# Reading a Nanobody Interface on a Spike Base Protein

The target is a spike base protein of the RCAP_Rcc01079 family, from Burkholderia; the sequence shown may be only one of its domains. The site poses a mixed chemical problem. The strand from N42 to L47 has backbone groups that can pair with a binder, and beside it lie greasy side chains such as I45, P53 and I54. Two charges of opposite sign, E40 and R55, sit among them, and Y21 offers both a ring and a hydroxyl. A binder has to satisfy all of this at once.

The binder is a nanobody, whose loops CDR1, CDR2 and CDR3 do most of the touching. Both chains are numbered sequentially from their first residue, so the numbers follow no antibody scheme. The structures are computed models, and each verdict on binding is also a calculation, drawn from how a structure prediction model judged the interface; nothing here was measured.

Target sequence: MANHAQAVTPSNSTPLPATAYLSFTNSGTQVLVIDTVGGETNVSITLPSGMYPIRATKVYAASTVTNIVAYWD

Starting nanobody: EVQLVESGGGLVRAGGSLRLSCAASLRTSDDGILYLGWFRQDPGKEREFVAAIFSSNGDTSYPDSVKGRFTISKDNARNAVYLQMNNLKPEDTAVYYCAVVRLDRTRRVAFVYWGQGTQVTVSS

Each trial makes one mutation in the best design so far. Pause once the mutation is introduced and guess its effect.

## CDR2 and CDR1 near P53 and T36

Trial 1 is A52I. A52, in CDR2, makes only slight contact with the target's P53, and isoleucine is a larger greasy residue. Modelled in complex with the target, the A52I variant is seemingly a weaker binder, so the starting design stays the best so far. I52 does rest against P53, and the binder's E46 gains a hydrogen bond to S49. These contacts look like gains, so they don't explain the result.

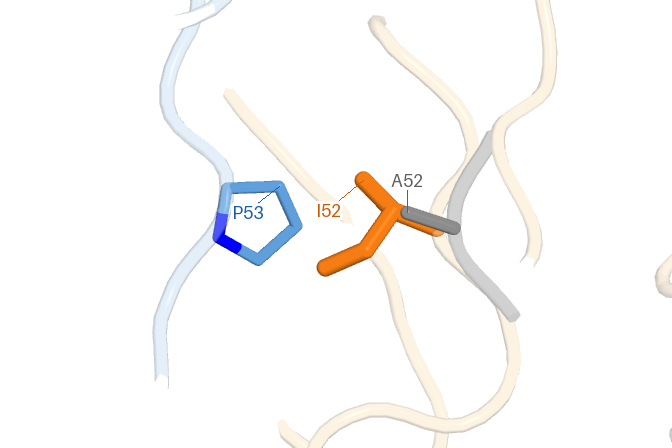
Close-up of A52I, with the old side chain in gray, the new one in orange and the target's P53 in blue. In every panel, a dashed line is a polar contact in that particular model; only those that persist from model to model count as bonds in the text.

Trial 2 moves to CDR1 with L34Y. L34 lies against the target's T36. L34Y is worth a look, because it is predicted to impair binding badly, and it is not kept. The model settles on no trustworthy arrangement, so there are no new contacts to read. Tyrosine is bulkier than leucine and carries a polar hydroxyl, which may suit this spot poorly.

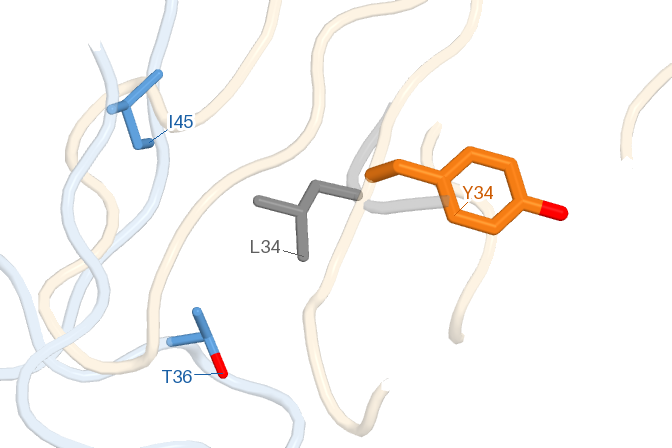
L34Y laid onto the earlier design's pose, with target residues T36 and I45 drawn.

## CDR3 along the strand and at E40

Trial 3 is A110L. A110 pairs with S44 of the target, backbone to backbone, while its small side chain sits against I45. Per the model, A110L probably lowers affinity for the target by a wide margin, and the starting design stands. The pose is too uncertain to interpret. Leucine is much larger than alanine, so crowding beside the strand is a fair guess.

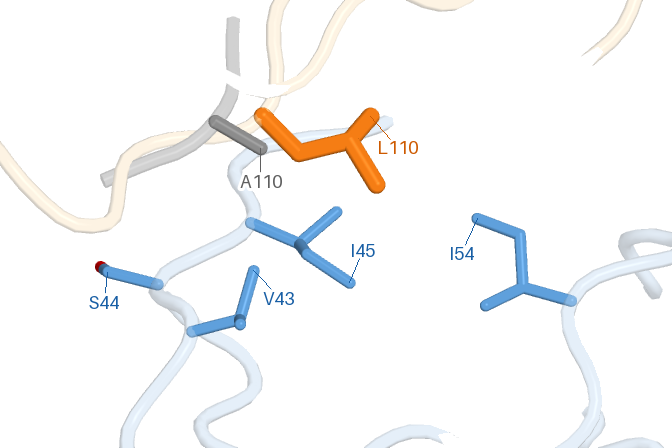
Close-up of A110L, with target residues V43, S44, I45 and I54 drawn.

Trial 4 is R108W, also in CDR3. R108 forms a backbone-to-backbone hydrogen bond with S44, and its side chain has no listed contact of its own. Once R108W is in the sequence, affinity is expected to be far lower, and the mutation is dropped. Again the model offers no dependable pose. Tryptophan still has a backbone that could pair, so the trouble may lie in its bulk or in the lost positive charge.

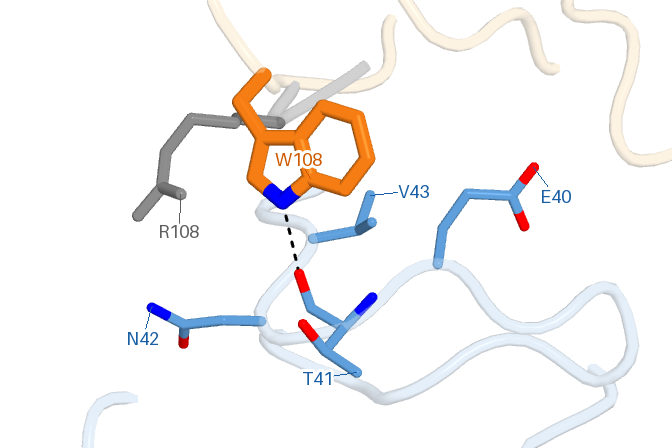
Close-up of R108W, with target residues E40, T41, N42 and V43 drawn.

Trial 5 is R107G. R107 lies along the target's E40 and forms a salt bridge with it. The model's verdict is that R107G renders the binder much less potent at binding the target, so R107 stays. No reliable interface emerges to inspect. Glycine has no side chain and no charge to offer E40, which probably accounts for much of the loss.

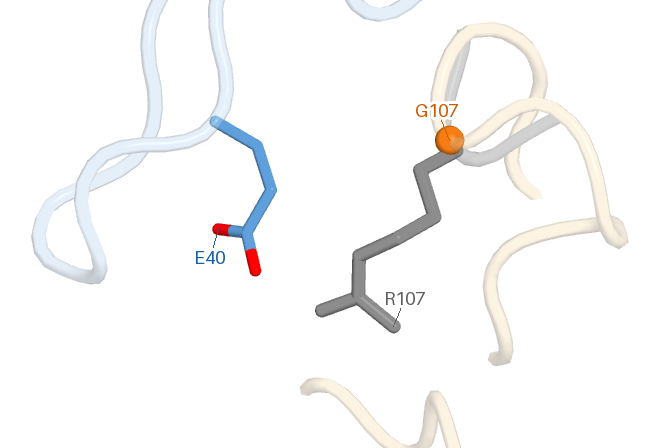
Close-up of R107G, with target residue E40 drawn.

## CDR2 at R55 and Y21, CDR3 at E40 and V43

Trial 6 is S56D, in CDR2. S56 makes a hydrogen bond to the target's R55. For the S56D variant, predicted affinity for the target relative to the best design so far rises, a plain gain, and D56 is carried forward. D56 forms a salt bridge with R55 and also touches V37. Nearby, N57 trades its hydrogen bond to R55 for one to Y21, D59 now packs against Y21, and R47 loses its backbone hydrogen bond with M51. A negative charge facing a positive one is the likely benefit.

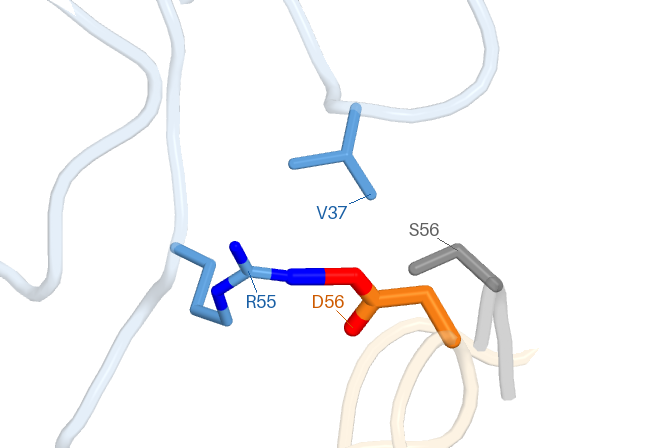
Close-up of S56D, with target residues V37 and R55 drawn.

Trial 7 is L103W, in CDR3. L103 nestles against E40 and V43 of the target. Modelled with the target, the L103W variant is seemingly a much weaker binder, and L103 is retained. The model cannot place the complex with confidence. Tryptophan is far larger than leucine, and this spot may lack room for it.

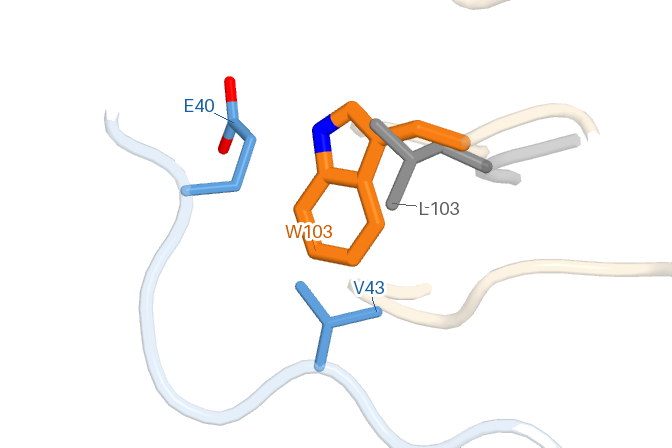
Close-up of L103W, with target residues E40 and V43 drawn.

Trial 8 is N57L. N57, in CDR2, makes a hydrogen bond to Y21. N57L is worth a look, because it is predicted to impair binding to the target, and it goes no further. L57 only grazes R55. D56 loses its salt bridge with R55 while D59 gains one, and D59 gives up both its hydrogen bond to Y21 and its packing there. Leucine's side chain cannot hydrogen-bond, which may be what unsettles this polar cluster.

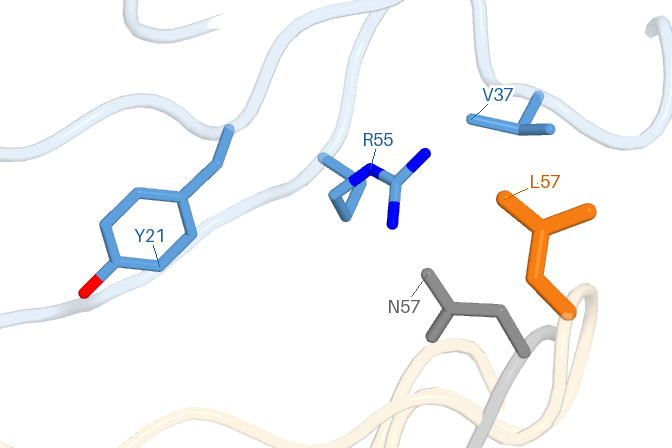
Close-up of N57L, with target residues Y21, V37 and R55 drawn.

Trial 9 is F54Y. F54, in CDR2, packs against Y21, P53, I54 and R55. Per the model, F54Y probably boosts affinity for the target by a large margin, and Y54 joins D56 in the best design so far. Y54 keeps its contacts with Y21 and R55 but not those with P53 and I54, while L34 now reaches I45 as well. Tyrosine keeps the aromatic ring and adds a polar hydroxyl, which may suit these mixed surroundings, though the contacts alone don't explain so large a gain.

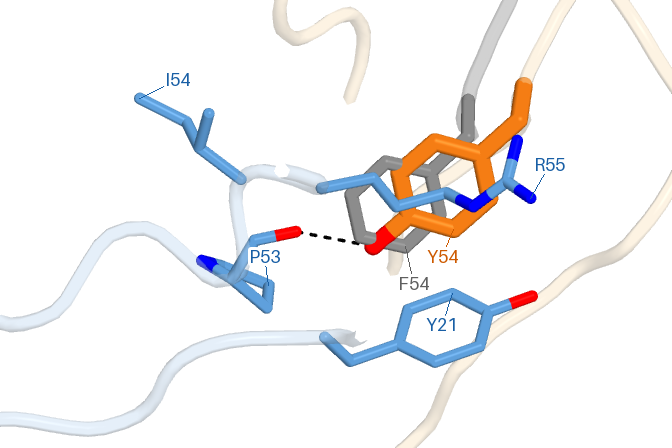
Close-up of F54Y, with target residues Y21, P53, I54 and R55 drawn.

## CDR3, CDR1 and CDR2 around I45 and P53

Trial 10 is V101L, in CDR3. V101 has light contact with I45, L47 and Y52. Once V101L is in the sequence, affinity is predicted to be much lower, so V101 remains. L101 does pack against I45 and I54, but L34 loses its hold on I45. The larger side chain may be claiming space its neighbor needs.

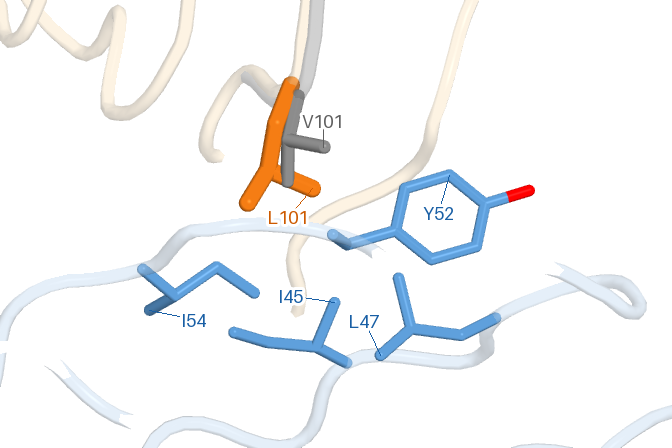
Close-up of V101L, with target residues I45, L47, Y52 and I54 drawn.

Trial 11 is Y35N, in CDR1. Y35 rests on P53. By the model's reckoning, Y35N renders the binder far less potent at binding the target, and it is set aside. The side chain of N35 makes a hydrogen bond to the backbone of P53, yet L34 no longer touches I45. A small polar group is probably a poor exchange for a large side chain beside greasy P53.

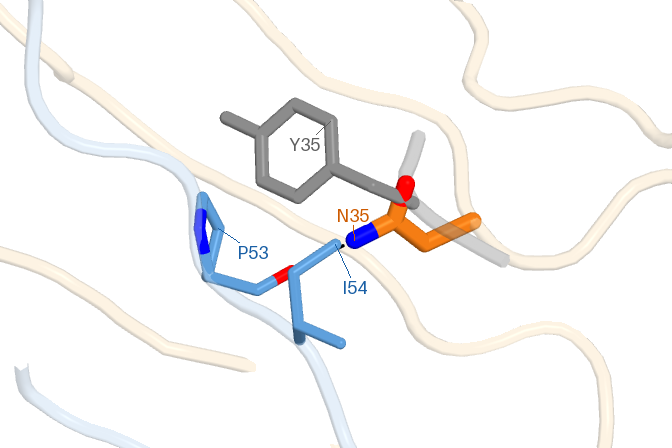
Close-up of Y35N, with target residues P53 and I54 drawn.

Trial 12 returns to A52I, now with D56 and Y54 in place. Here A52 already packs against P53. For the A52I variant, predicted affinity relative to the best design so far falls, and steeply, so alanine stays. I52 still packs against P53. Y35 moves from P53 to I54, L34 loses I45, and D59 loses its hydrogen bond to Y21. On the other side of the ledger, N57 gains a hydrogen bond to R55, and R105 a salt bridge with E40. The added bulk may be disturbing its neighbors.

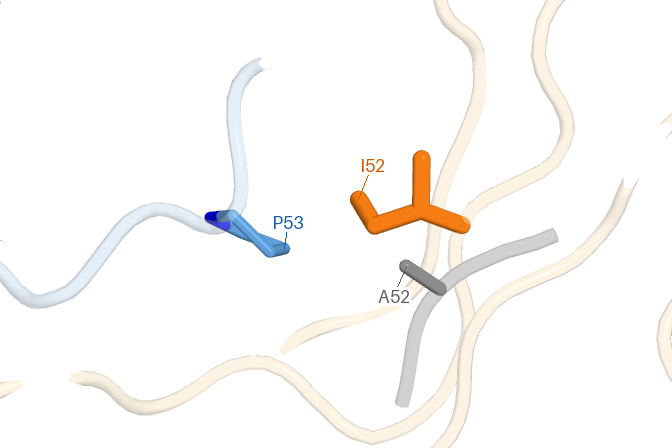
Close-up of A52I in the later design, with target residue P53 drawn.

Trial 13 is L36M, in CDR1. L36 has no lasting contact with the target. In the modelled complex, the L36M variant is seemingly a far weaker binder, and L36 is kept. M36 doesn't touch the target either, but L34 loses I45. The effect therefore looks indirect, and the contacts explain no more than that.

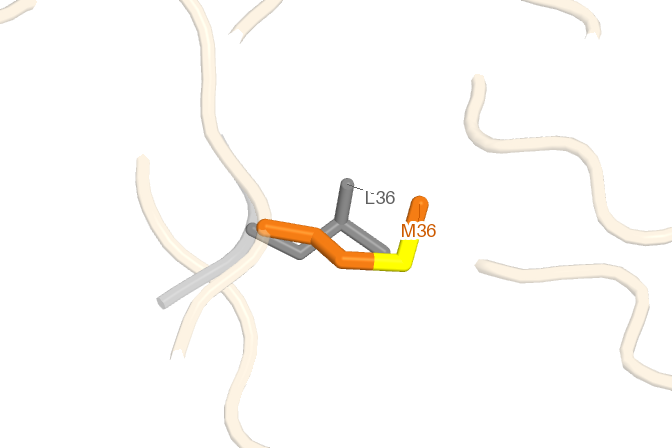
Close-up of L36M, with no target residue close enough to be drawn.

Trial 14 is L34M. L34 packs against both T36 and I45. L34M is worth a look, because it is predicted to impair binding to the target severely, and leucine holds its place. M34 keeps T36 but not I45. Both side chains are greasy and similar in size, so the difference in shape may matter here.

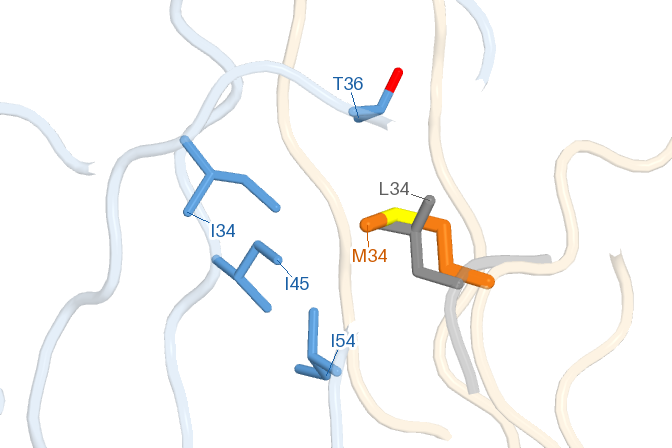
Close-up of L34M, with target residues I34, T36, I45 and I54 drawn.

## CDR2 at R55, CDR1 at P53, CDR3 at I54

Trial 15 is D56T. D56 has its salt bridge with R55 and also packs against V37. Per the model, D56T probably lowers affinity for the target a great deal, and D56 stays. T56 only brushes V37 and R55, though N57 picks up a hydrogen bond to R55. Threonine has no charge to set against R55, the likeliest reason for the drop.

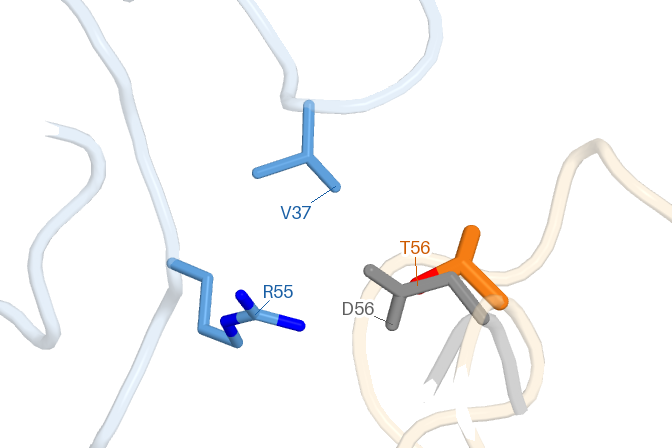
Close-up of D56T, with target residues V37 and R55 drawn.

Trial 16 is Y35L. Y35 packs against P53. Once Y35L is in the sequence, affinity is predicted to be higher, a plain gain, and L35 is carried forward. L35 touches Y52, P53 and I54, and F111 in CDR3 gains contact with T46. A fully greasy side chain probably suits this largely nonpolar patch.

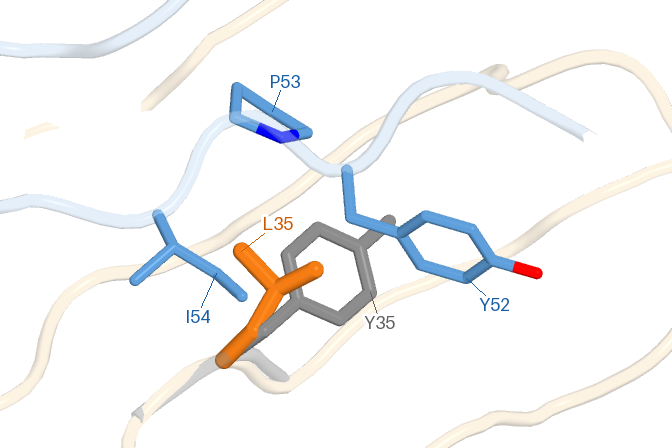
Close-up of Y35L, with target residues Y52, P53 and I54 drawn.

Trial 17 is V101A. In the current design, V101 packs against I54. The prediction is that V101A renders the binder less potent at binding the target, and valine is kept. A101 has no lasting contact with the target. E46 gains a hydrogen bond to S49, while N57 loses the one to Y21. Alanine is probably too small to reach I54.

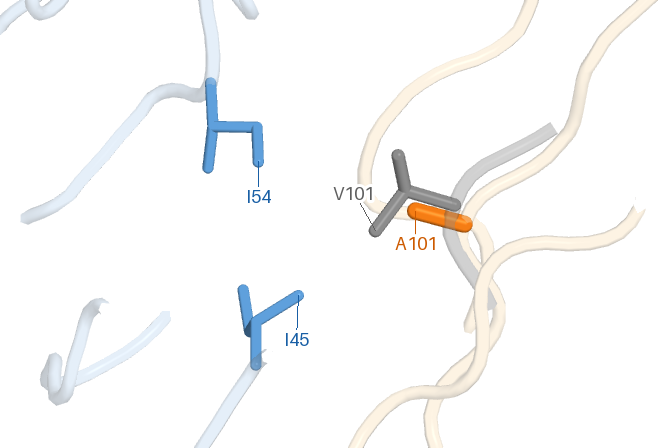
Close-up of V101A, with target residues I45 and I54 drawn.

Trial 18 is S61P, at the end of CDR2. S61 only skims P53. For the S61P variant, predicted affinity relative to the best design so far falls, and S61 stays. P61 grazes Y21 instead. E46 loses its contact with S49, and N57 its hydrogen bond to Y21. The losses lie away from position 61, and the contacts don't show how proline causes them.

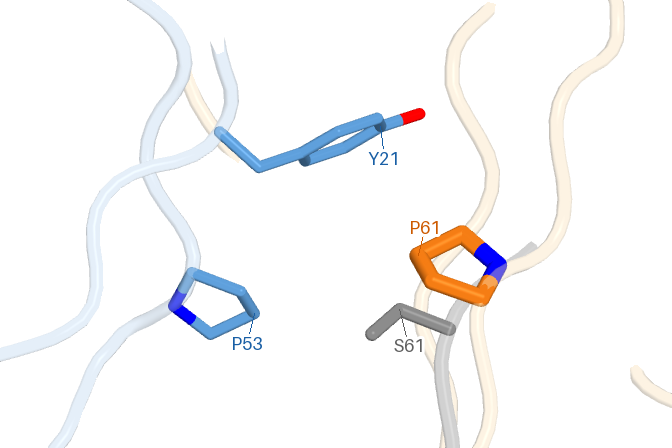
Close-up of S61P, with target residues Y21 and P53 drawn.

## The whole interface

The overall best design carries Y35L, F54Y and S56D. It is predicted to bind far better than the starting nanobody, and the model is confident of its interface. In this final model, the side chain of Y54 also makes a hydrogen bond to the backbone of P53.

Final nanobody: EVQLVESGGGLVRAGGSLRLSCAASLRTSDDGILLLGWFRQDPGKEREFVAAIYSDNGDTSYPDSVKGRFTISKDNARNAVYLQMNNLKPEDTAVYYCAVVRLDRTRRVAFVYWGQGTQVTVSS

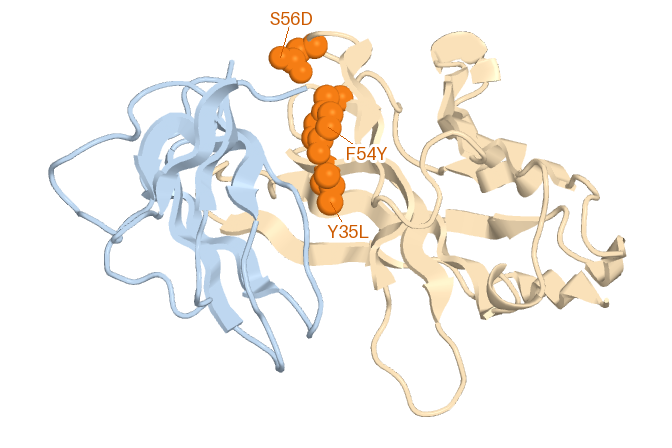
The whole final complex, with the target in pale blue, the binder in pale orange and the side chains that differ from the start as orange spheres.

## What this target wants from a binder

The predictions favor charges matched to the target's own. Near R55 they favor a negative side chain at 56, where aspartate outranks both serine and threonine. Near E40 they favor keeping arginine at 107. Beside these, N57 and D59 form a polar cluster with Y21, and a greasy residue at 57 is best avoided. At 54, tyrosine is preferred to phenylalanine.

Around P53, I54 and I45, the predictions favor greasy side chains of the right size. Leucine is the best choice tried at 35, ahead of tyrosine and well ahead of asparagine. Leucine also does best at 34, where tyrosine and methionine both fail to match it. Valine at 101 beats both a larger and a smaller residue. Alanine at 52 beats isoleucine in two backgrounds, even though isoleucine touches P53, so more contact is not always better.

Along the strand, the predictions favor leaving CDR3 as it is: backbone pairing with S44 from 108 and 110, a small residue at 110, and leucine at 103. Large replacements at these three positions all rank far worse, though without a trustworthy pose the cause remains a guess. Finally, L36 and S61 barely meet the target, yet changing either one is predicted to cost affinity, so residues at the margins deserve caution too.